# Design review: a minibinder against a Bacillaceae cell wall hydrolase

Target sequence: STSPNEPIQKEHVNTSPSDAEIDLLARLVRAEAQTESLEGKIAVACVVLNRVESLQFPDTIQEVIYAPGQFQPVKDGQIDKPADEESIQAVKAALTDKRQLVTGALFFYNPTIATSRWLDSRATTLVIGQHVFKK

Starting binder sequence: EKRSYAEKKKDLIGYLAKITEFDEMEFSGLTANYNALLKEDPDDEELKKAFAAYKKKYEEAMAKKAQ

Predicted complex (target, then binder):
Amino acid sequence: STSPNEPIQKEHVNTSPSDAEIDLLARLVRAEAQTESLEGKIAVACVVLNRVESLQFPDTIQEVIYAPGQFQPVKDGQIDKPADEESIQAVKAALTDKRQLVTGALFFYNPTIATSRWLDSRATTLVIGQHVFKK
Amino acid sequence: EKRSYAEKKKDLIGYLAKITEFDEMEFSGLTANYNALLKEDPDDEELKKAFAAYKKKYEEAMAKKAQ
């Protein structure tokens, strides 16, 4: 049997994001990873793209990002601020040559501020900057 | 091509039926997926029943961890 922590991917997801979706994802990346390196920003973008491909999450970038309770910048309005150049650059890299940076990762968190033990059971894909990326 | 509602529903219900271990992160993602489908058809009682059964098992598992 497969591990329940391993993502199950949707068959034949073949959607290139629109300019509007790239901008939305870049605005999320800025809000979530403003102080992280370019690589850390790329990894955050990859998590959203992995969610779109996973059976655990909705089918589109917009649905994944705007789902209630998923990303604090949506709740507090930080998502509405413009993306910076580095976050746009990170999204473009995540769509192309860096798509596999955090293969299969569906979650990320900063362990120095996390108050929950829920992540110990999940496989760690990578640690970048202050973030741990989990399947 | 965009997946139909029926395809998305079948995939989610099938995934829910296979879950044997439970955690908060997976629950969060599955809840997001469920709510997205409910926006398309708020009266789908089969979907609601499937998710309720999963949620009951999740809550039981979390209660045991908290003992």

The target was a cell wall hydrolase from Bacillaceae, possibly one domain of a larger protein. The site centered on its loop from Leu55 to Asp59 and extended past Gln70 to Phe107, Trp118 and Arg122. The 67-residue binder laid its second helix across this surface, while its first helix and N-terminal loop met target Leu55, Gln56 and Asp59.

All structures were predicted, and each effect came from comparing computed interfaces rather than from measurement. Every variant was built on and compared with the working design, the best one up to that point. All replacements were in the binder.

## 1. Glu26Asp

Glu26Asp, in the second helix, gave higher predicted affinity and became the working design. The glutamate had only rested against target Gln56. The shorter aspartate hydrogen-bonded to it and formed a salt bridge with target Arg122, suggesting a better-placed carboxylate in this pose. Binder Tyr15 also gained contact with target Leu55.

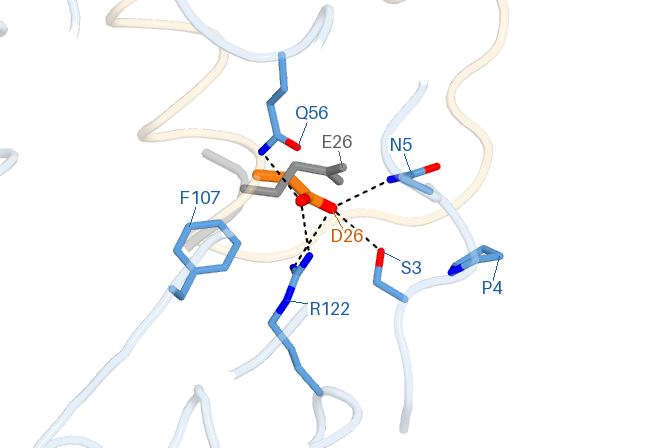
Glu26Asp near target Gln56, Phe107 and Arg122, with the old side chain gray, the new one orange and target residues blue. In every panel, a dashed line is a polar contact in that particular model; the text follows the consensus of the predictions, so the two can differ.

## 2. Glu1Asp, Glu21Asp, Leu30Val, Asn33Ser

With Glu1Asp, Glu21Asp, Leu30Val and Asn33Ser, computed binding went down sharply, and the variant was dropped. It had no reliable pose. Binder Leu30 had touched target Gln56, and binder Asn33 had hydrogen-bonded to the backbone of target Leu55 and Phe57. Shorter side chains may have failed to reach this loop, though no single replacement could be blamed.

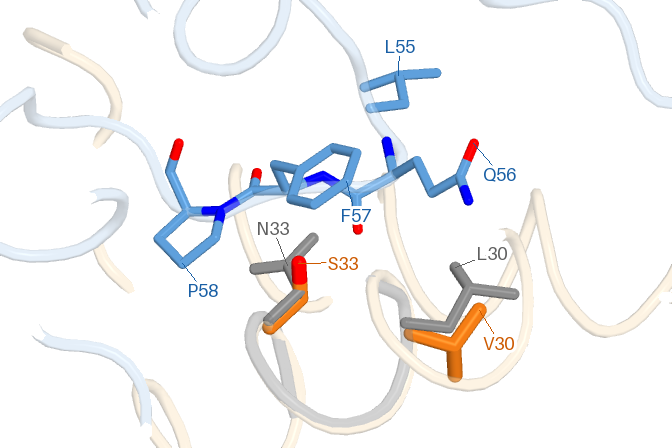
Asn33Ser and Leu30Val, overlaid on the earlier pose, beside target Leu55 to Pro58.

## 3. Glu1Asn, Tyr15Ile, Asn35Gln, Ala36Met

Glu1Asn, Tyr15Ile, Asn35Gln and Ala36Met made a better predicted binder, and all were kept. The pose shifted. In the first helix, Ile15 lay against target Leu55 and Gln56. In the second, Gln35 reached target Pro68, and Met36 spread over target Glu63, Ala67 and Pro68, where alanine had met only Pro58.

Binder Lys2 picked up target Thr60. Binder Arg3 gained a hydrogen bond to the backbone of target Phe57, while binder Asn33 lost its original bonds to that loop. Broader packing plausibly helped, but the contributions could not be separated.

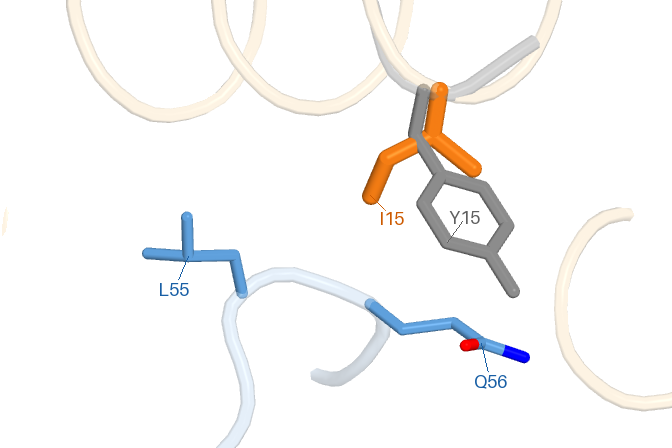
Tyr15Ile beside target Leu55 and Gln56, with the old binder overlaid on the new pose.

## 4. Gly29Ala

Gly29Ala was computed to be favorable and joined the working design. Glycine had scarcely reached the target from the second helix, whereas alanine's methyl group settled against target Phe57 and Phe107. Binder Met36 gained target Pro58, and binder Asn33 lost its packing with target Phe57. Filling a small gap by the aromatic rings was the likely benefit, perhaps aided by alanine's preference for helices.

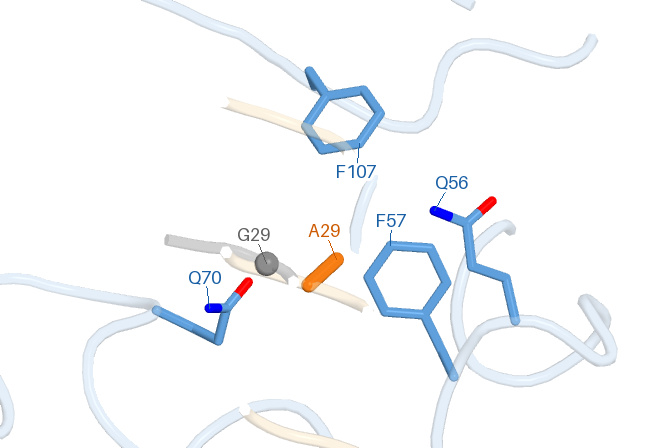
Gly29Ala among target Gln56, Phe57, Gln70 and Phe107.

## 5. Lys2Glu, Lys10Arg, Asp11Glu, Glu24Asp

Lys2Glu, Lys10Arg, Asp11Glu and Glu24Asp left predicted affinity much lower and were discarded. Binder Glu2 still touched target Thr60 but brought a negative charge near target Glu63. Binder Asp24 stayed against target Trp118 but lacked the longer glutamate's hydrogen bonds to target Ser116 and Trp118. Either change could have hurt, while contacts at binder positions 10 and 11 were unaltered.

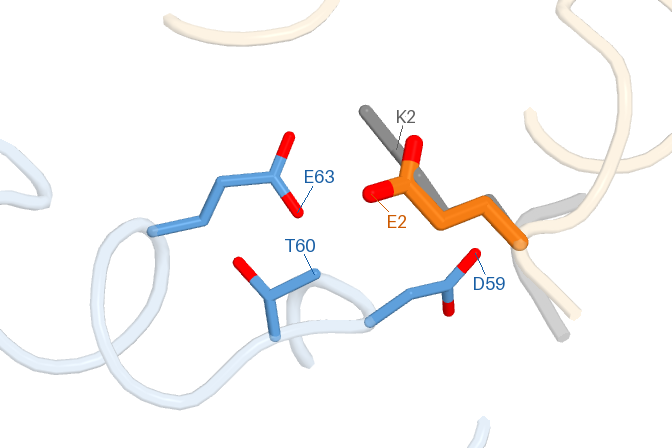
Lys2Glu near target Asp59, Thr60 and Glu63.

## 6. Lys2Asn, Arg3Tyr, Gly14Ser, Asp23Val

The variant carrying Lys2Asn, Arg3Tyr, Gly14Ser and Asp23Val was a far poorer predicted binder and was set aside. Its placement was uncertain. In the working design, binder Arg3 had formed a salt bridge with target Asp59, as had binder Asp23 with target Arg122. Neutral residues in these loop positions could supply neither, which may have contributed.

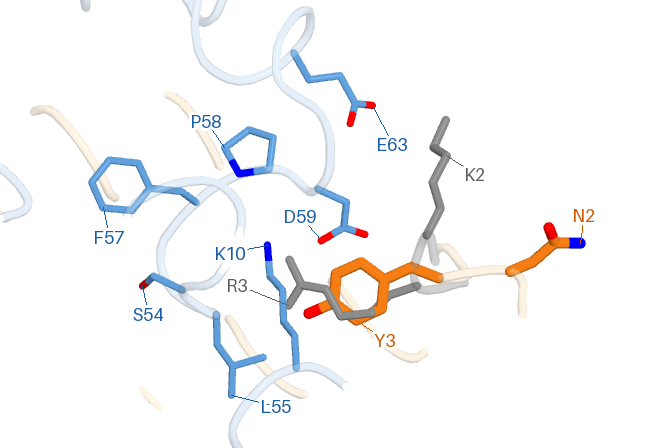
Arg3Tyr and Lys2Asn, overlaid on the earlier pose, near target Leu55, Phe57 and Asp59.

## 7. Asn33Tyr

Asn33Tyr left computed binding about level and was not adopted. The tyrosine lay along target Gln56, Phe57 and Pro58, replacing a hydrogen bond to the Gln56 backbone. That target residue also lost its hydrogen bond with binder Asp26 and its contact with binder Leu30, so gains and losses may have cancelled.

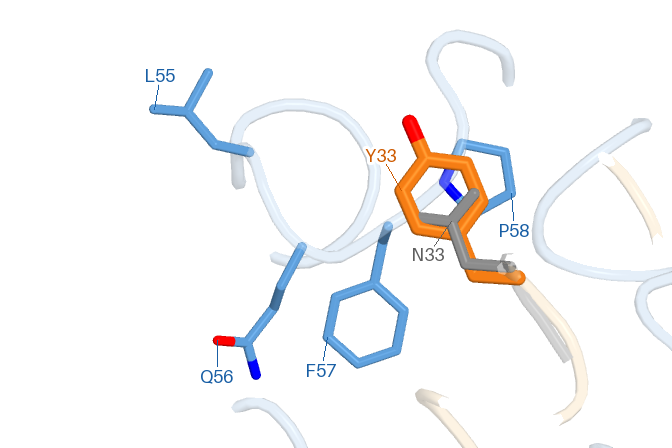
Asn33Tyr beside target Leu55 to Pro58.

## 8. Lys2Thr, Arg3Asp, Leu30Tyr, Met36Pro

Together, Lys2Thr, Arg3Asp, Leu30Tyr and Met36Pro were computed to be strongly unfavorable, and none was kept. No dependable pose emerged. Aspartate at binder position 3 would have faced the like charge of target Asp59. Proline at 36 would have given up methionine's reach and might have distorted the second helix.

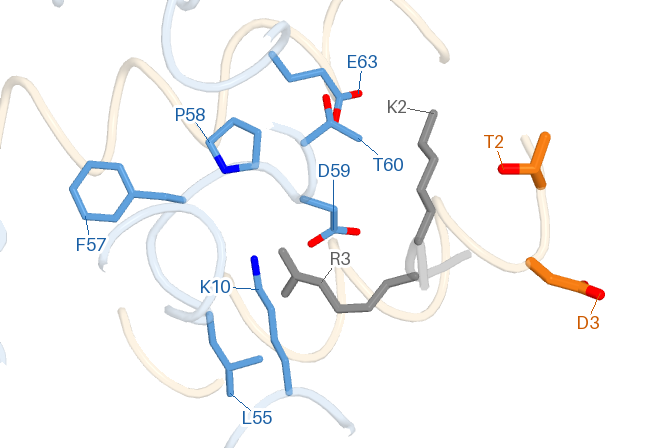
Arg3Asp and Lys2Thr, overlaid on the earlier pose, near target Asp59, Thr60 and Glu63.

## 9. Lys18Asp, Asp26Glu, Asn33Tyr

With Lys18Asp, Asp26Glu and Asn33Tyr, computed binding went up, giving a new working design. Binder Tyr33 again covered target Gln56, Phe57 and Pro58. The restored Glu26 kept the salt bridge to target Arg122 and traded the hydrogen bond with target Gln56 for contact with target Phe107. Position 18, in the first helix, made no lasting contact before or after.

Tyr33 alone had been neutral, and glutamate had earlier trailed aspartate at 26. The preferred residue at 26 may therefore have depended on its neighbors, although an indirect effect of Asp18 remained possible.

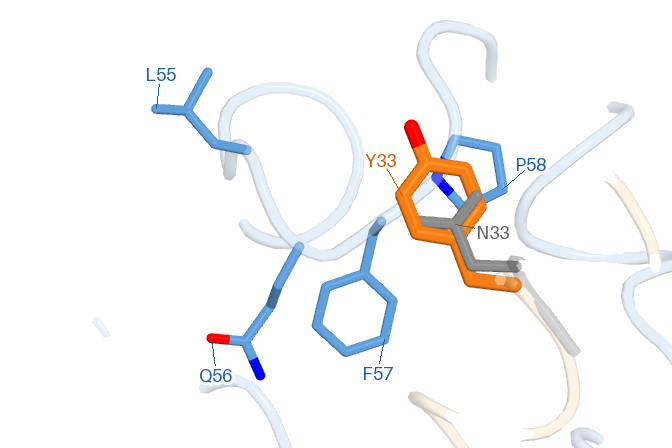
Asn33Tyr with target Leu55, Gln56, Phe57 and Pro58.

## 10. Asn1Met, Lys8Arg, Ser28Glu

Asn1Met, Lys8Arg and Ser28Glu produced a much poorer predicted binder, which was dropped. It could not be placed reliably. Binder residues 1 and 8 had only grazed the target, but Ser28 had hydrogen-bonded to target Gln70 through both backbone and side chain. A long, charged glutamate at that close contact was the likeliest cause.

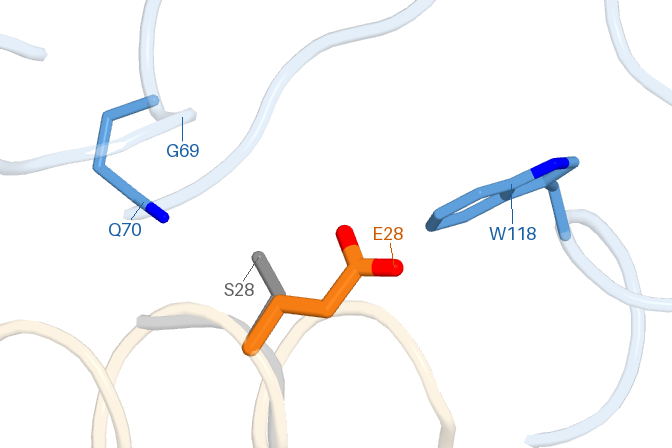
Ser28Glu, overlaid on the earlier pose, near target Gly69, Gln70 and Trp118.

## 11. Asp23Pro, Glu24Ser, Glu26Arg, Gln35Leu

After Asp23Pro, Glu24Ser, Glu26Arg and Gln35Leu, predicted affinity was far lower, and the working design stood. The pose was unresolved. Binder Asp23 and Glu26 had both paired with target Arg122, so removing both acids and adding an arginine may have turned attraction into repulsion. Binder residues 24 and 35 had made only slight contact.

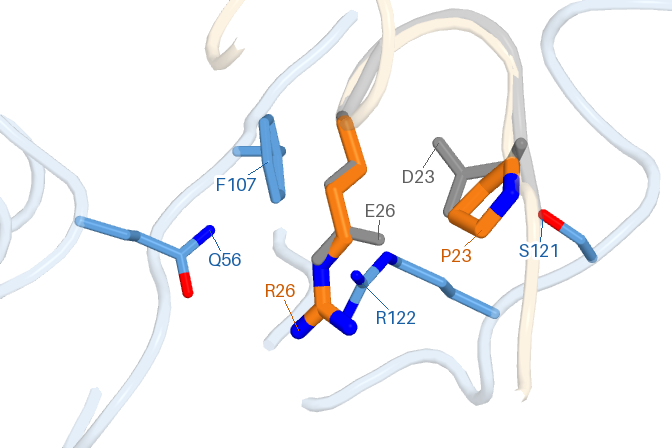
Glu26Arg and Asp23Pro, overlaid on the earlier pose, near target Phe107 and Arg122.

## 12. Asn1Leu

Asn1Leu was computed to be roughly neutral and was not carried forward. Both side chains merely brushed target Thr15 and Asp59, so the binder's first residue apparently had little surface to bury.

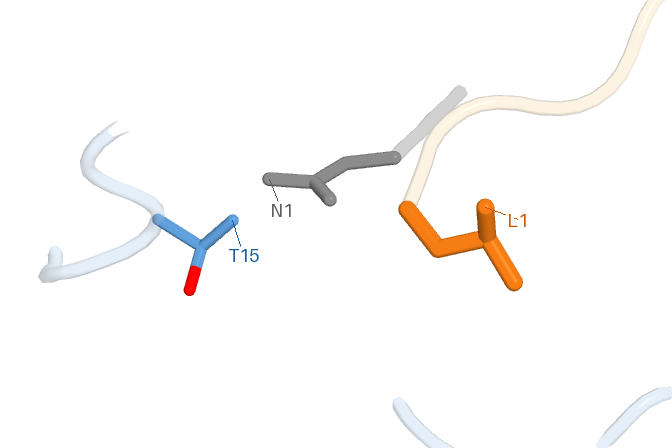
Asn1Leu near target Thr15.

## 13. Asp23Tyr

With Asp23Tyr, predicted affinity hardly changed, and aspartate stayed. The tyrosine kept this binder loop against target Arg122 but could not form the salt bridge. That bridge seemed dispensable, at least while binder Glu26 paired with the same arginine.

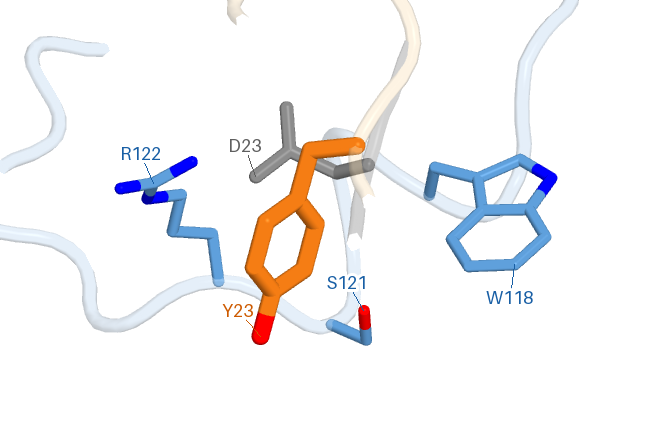
Asp23Tyr beside target Trp118, Ser121 and Arg122.

## 14. Asn1Arg, Glu24Pro, Met25Ile, Ala32Asn

Asn1Arg, Glu24Pro, Met25Ile and Ala32Asn sent computed binding far down and were rejected. Binder Ile25 kept target Phe107 but lost methionine's contact with target Tyr109. Binder Ala32 had nestled against target Ala67, Pro68 and Gln70, whereas asparagine only hydrogen-bonded to the Pro68 backbone.

Binder Ser28 also lost its bonds to target Gln70, and binder Met36 lost target Glu63. Binder Pro24 leaned on target Trp118, and Arg1 remained peripheral. The new shapes at 25 and 32 may have disturbed the seating of the second helix.

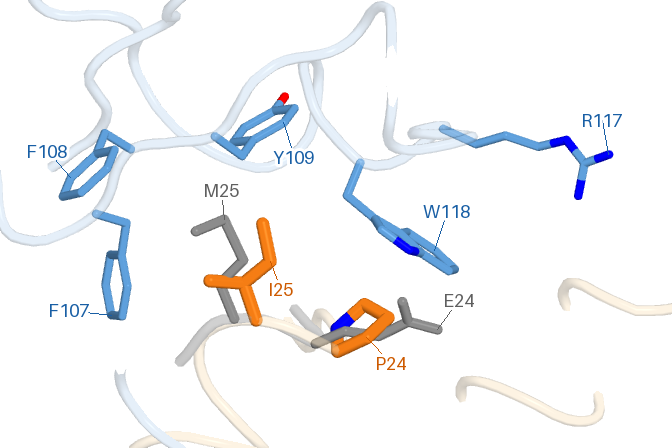
Met25Ile and Glu24Pro near target Phe107, Tyr109 and Trp118.

## 15. Glu26Lys

Glu26Lys gave a comparable predicted binder and was not adopted. Lysine still lay against target Phe107, but the salt bridge to target Arg122 disappeared, as did binder Asp23's packing against that arginine. Tolerance of a charge reversal suggested that, in this design, the charge at 26 mattered little.

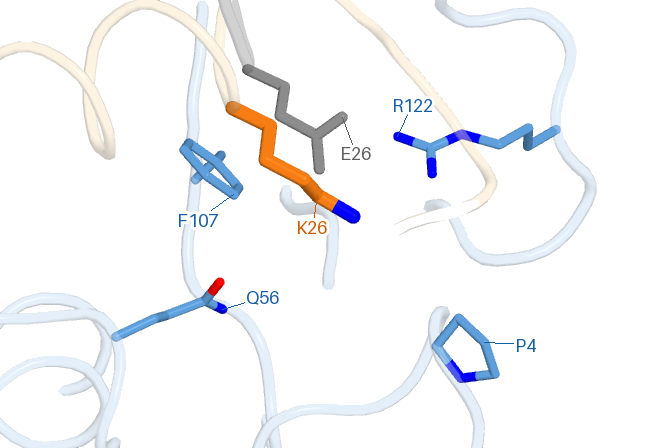
Glu26Lys near target Gln56, Phe107 and Arg122.

## 16. Glu24Gln, Glu26Asp, Ser28Thr, Tyr33Leu

The combination of Glu24Gln, Glu26Asp, Ser28Thr and Tyr33Leu was computed to be highly unfavorable and was discarded. Without a trustworthy pose, the cause was unclear. Threonine's extra methyl might have crowded target Gln70, and leucine might have covered target Gln56 to Pro58 less well than a flat ring.

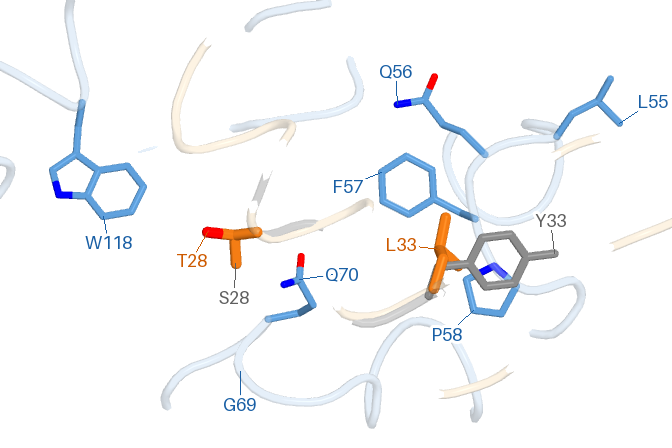
Tyr33Leu and Ser28Thr, overlaid on the earlier pose, near target Gln56, Pro58 and Gln70.

## 17. Ile15Val

Ile15Val left predicted affinity essentially unchanged, so isoleucine remained. The smaller valine kept target Gln56 and lost target Leu55, suggesting that this first-helix contact with the leucine contributed little.

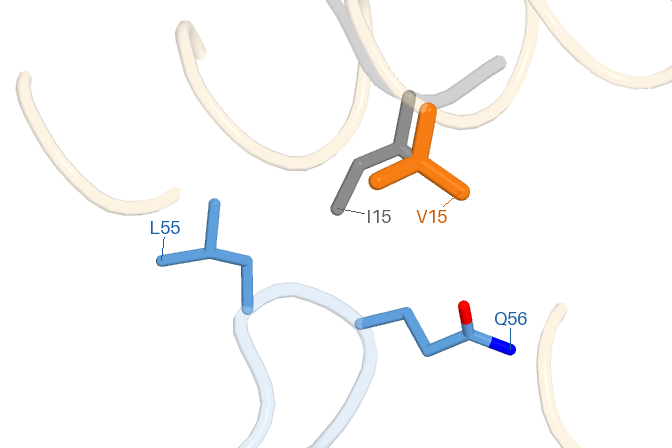
Ile15Val beside target Leu55 and Gln56.

## 18. Lys2Tyr, Glu24Ser, Glu26Asp, Tyr33Lys

Lys2Tyr, Glu24Ser, Glu26Asp and Tyr33Lys yielded a far poorer predicted binder and were not kept. The model found no convincing placement. Exchanging the ring against target Phe57 and Pro58 for a flexible, charged lysine was one plausible cost, and shortening binder residue 26 beside target Phe107 was another.

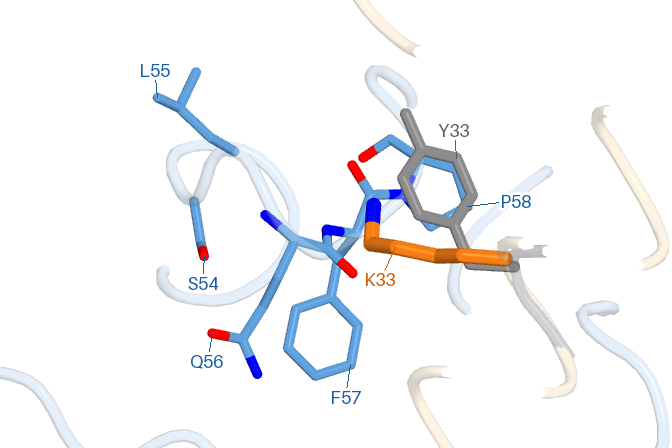
Tyr33Lys, overlaid on the earlier pose, beside target Ser54 to Pro58.

## 19. Arg3Ser, Glu24Asn, Ser28Glu, Tyr33His

With Arg3Ser, Glu24Asn, Ser28Glu and Tyr33His, computed binding went down steeply, and the working design was retained. The pose was again uncertain. The variant removed the arginine paired with target Asp59, the serine bonded to target Gln70 and the tyrosine over target Pro58, any of which could have mattered.

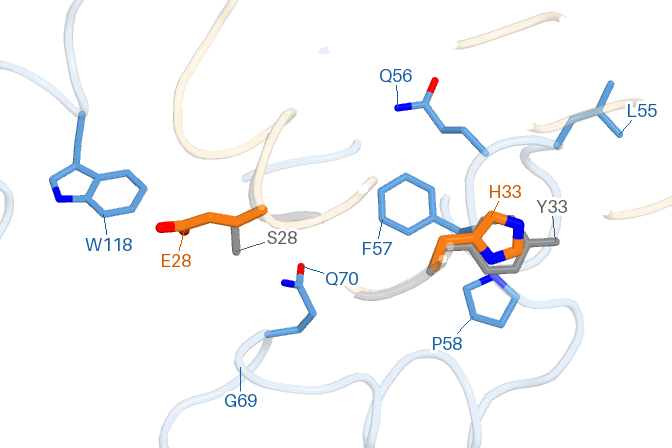
Ser28Glu and Tyr33His, overlaid on the earlier pose, near target Gln56, Pro58 and Gln70.

## The final design and what the predictions favored

Variant 9 was the best overall: NKRSYAEKKKDLIGILADITEFDEMEFSALTAYYQMLLKEDPDDEELKKAFAAYKKKYEEAMAKKAQ

It carried Glu1Asn, Tyr15Ile, Lys18Asp, Gly29Ala, Asn33Tyr, Asn35Gln and Ala36Met, with position 26 back at glutamate. Its predicted affinity was far higher than the starting design's, and its interface was modelled with confidence.

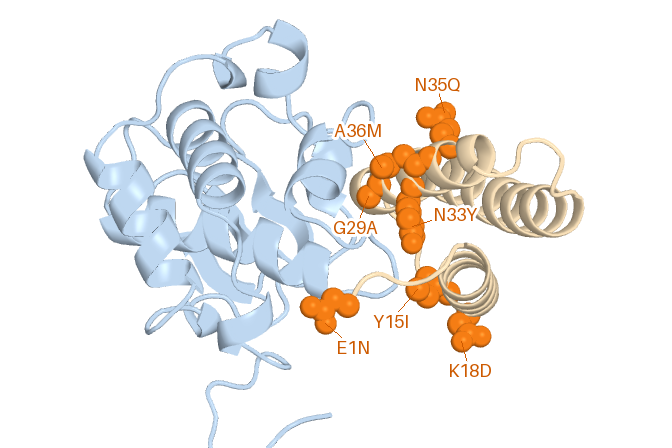
The final complex, with the target pale blue, the binder pale orange and side chains that differ from the start as orange spheres.

The predictions favored a second helix with small residues at its center: Ser28 bonded to target Gln70, Ala29 against target Phe57 and Phe107, and Ala32 against target Ala67 and Pro68. Of these, only Ala29 was tested alone. Larger binder residues flanked them, with Met25 on target Phe107 and Tyr109, Tyr33 along target Gln56 to Pro58, and Met36 spanning target Pro58 and Pro68. Outside that helix, binder Arg3 held target Asp59 and the nearby backbone.

Binder positions 1 and 15 tolerated the single replacements tried, and either acid facing target Arg122 could go while the other stayed. The predictions disfavored variants that removed both acids, replaced binder Arg3, put an acid at position 2, enlarged Ser28 or Ala32, or exchanged Met25, Tyr33 or Met36. Each of those changes came with others, so they marked risks to avoid rather than isolated causes.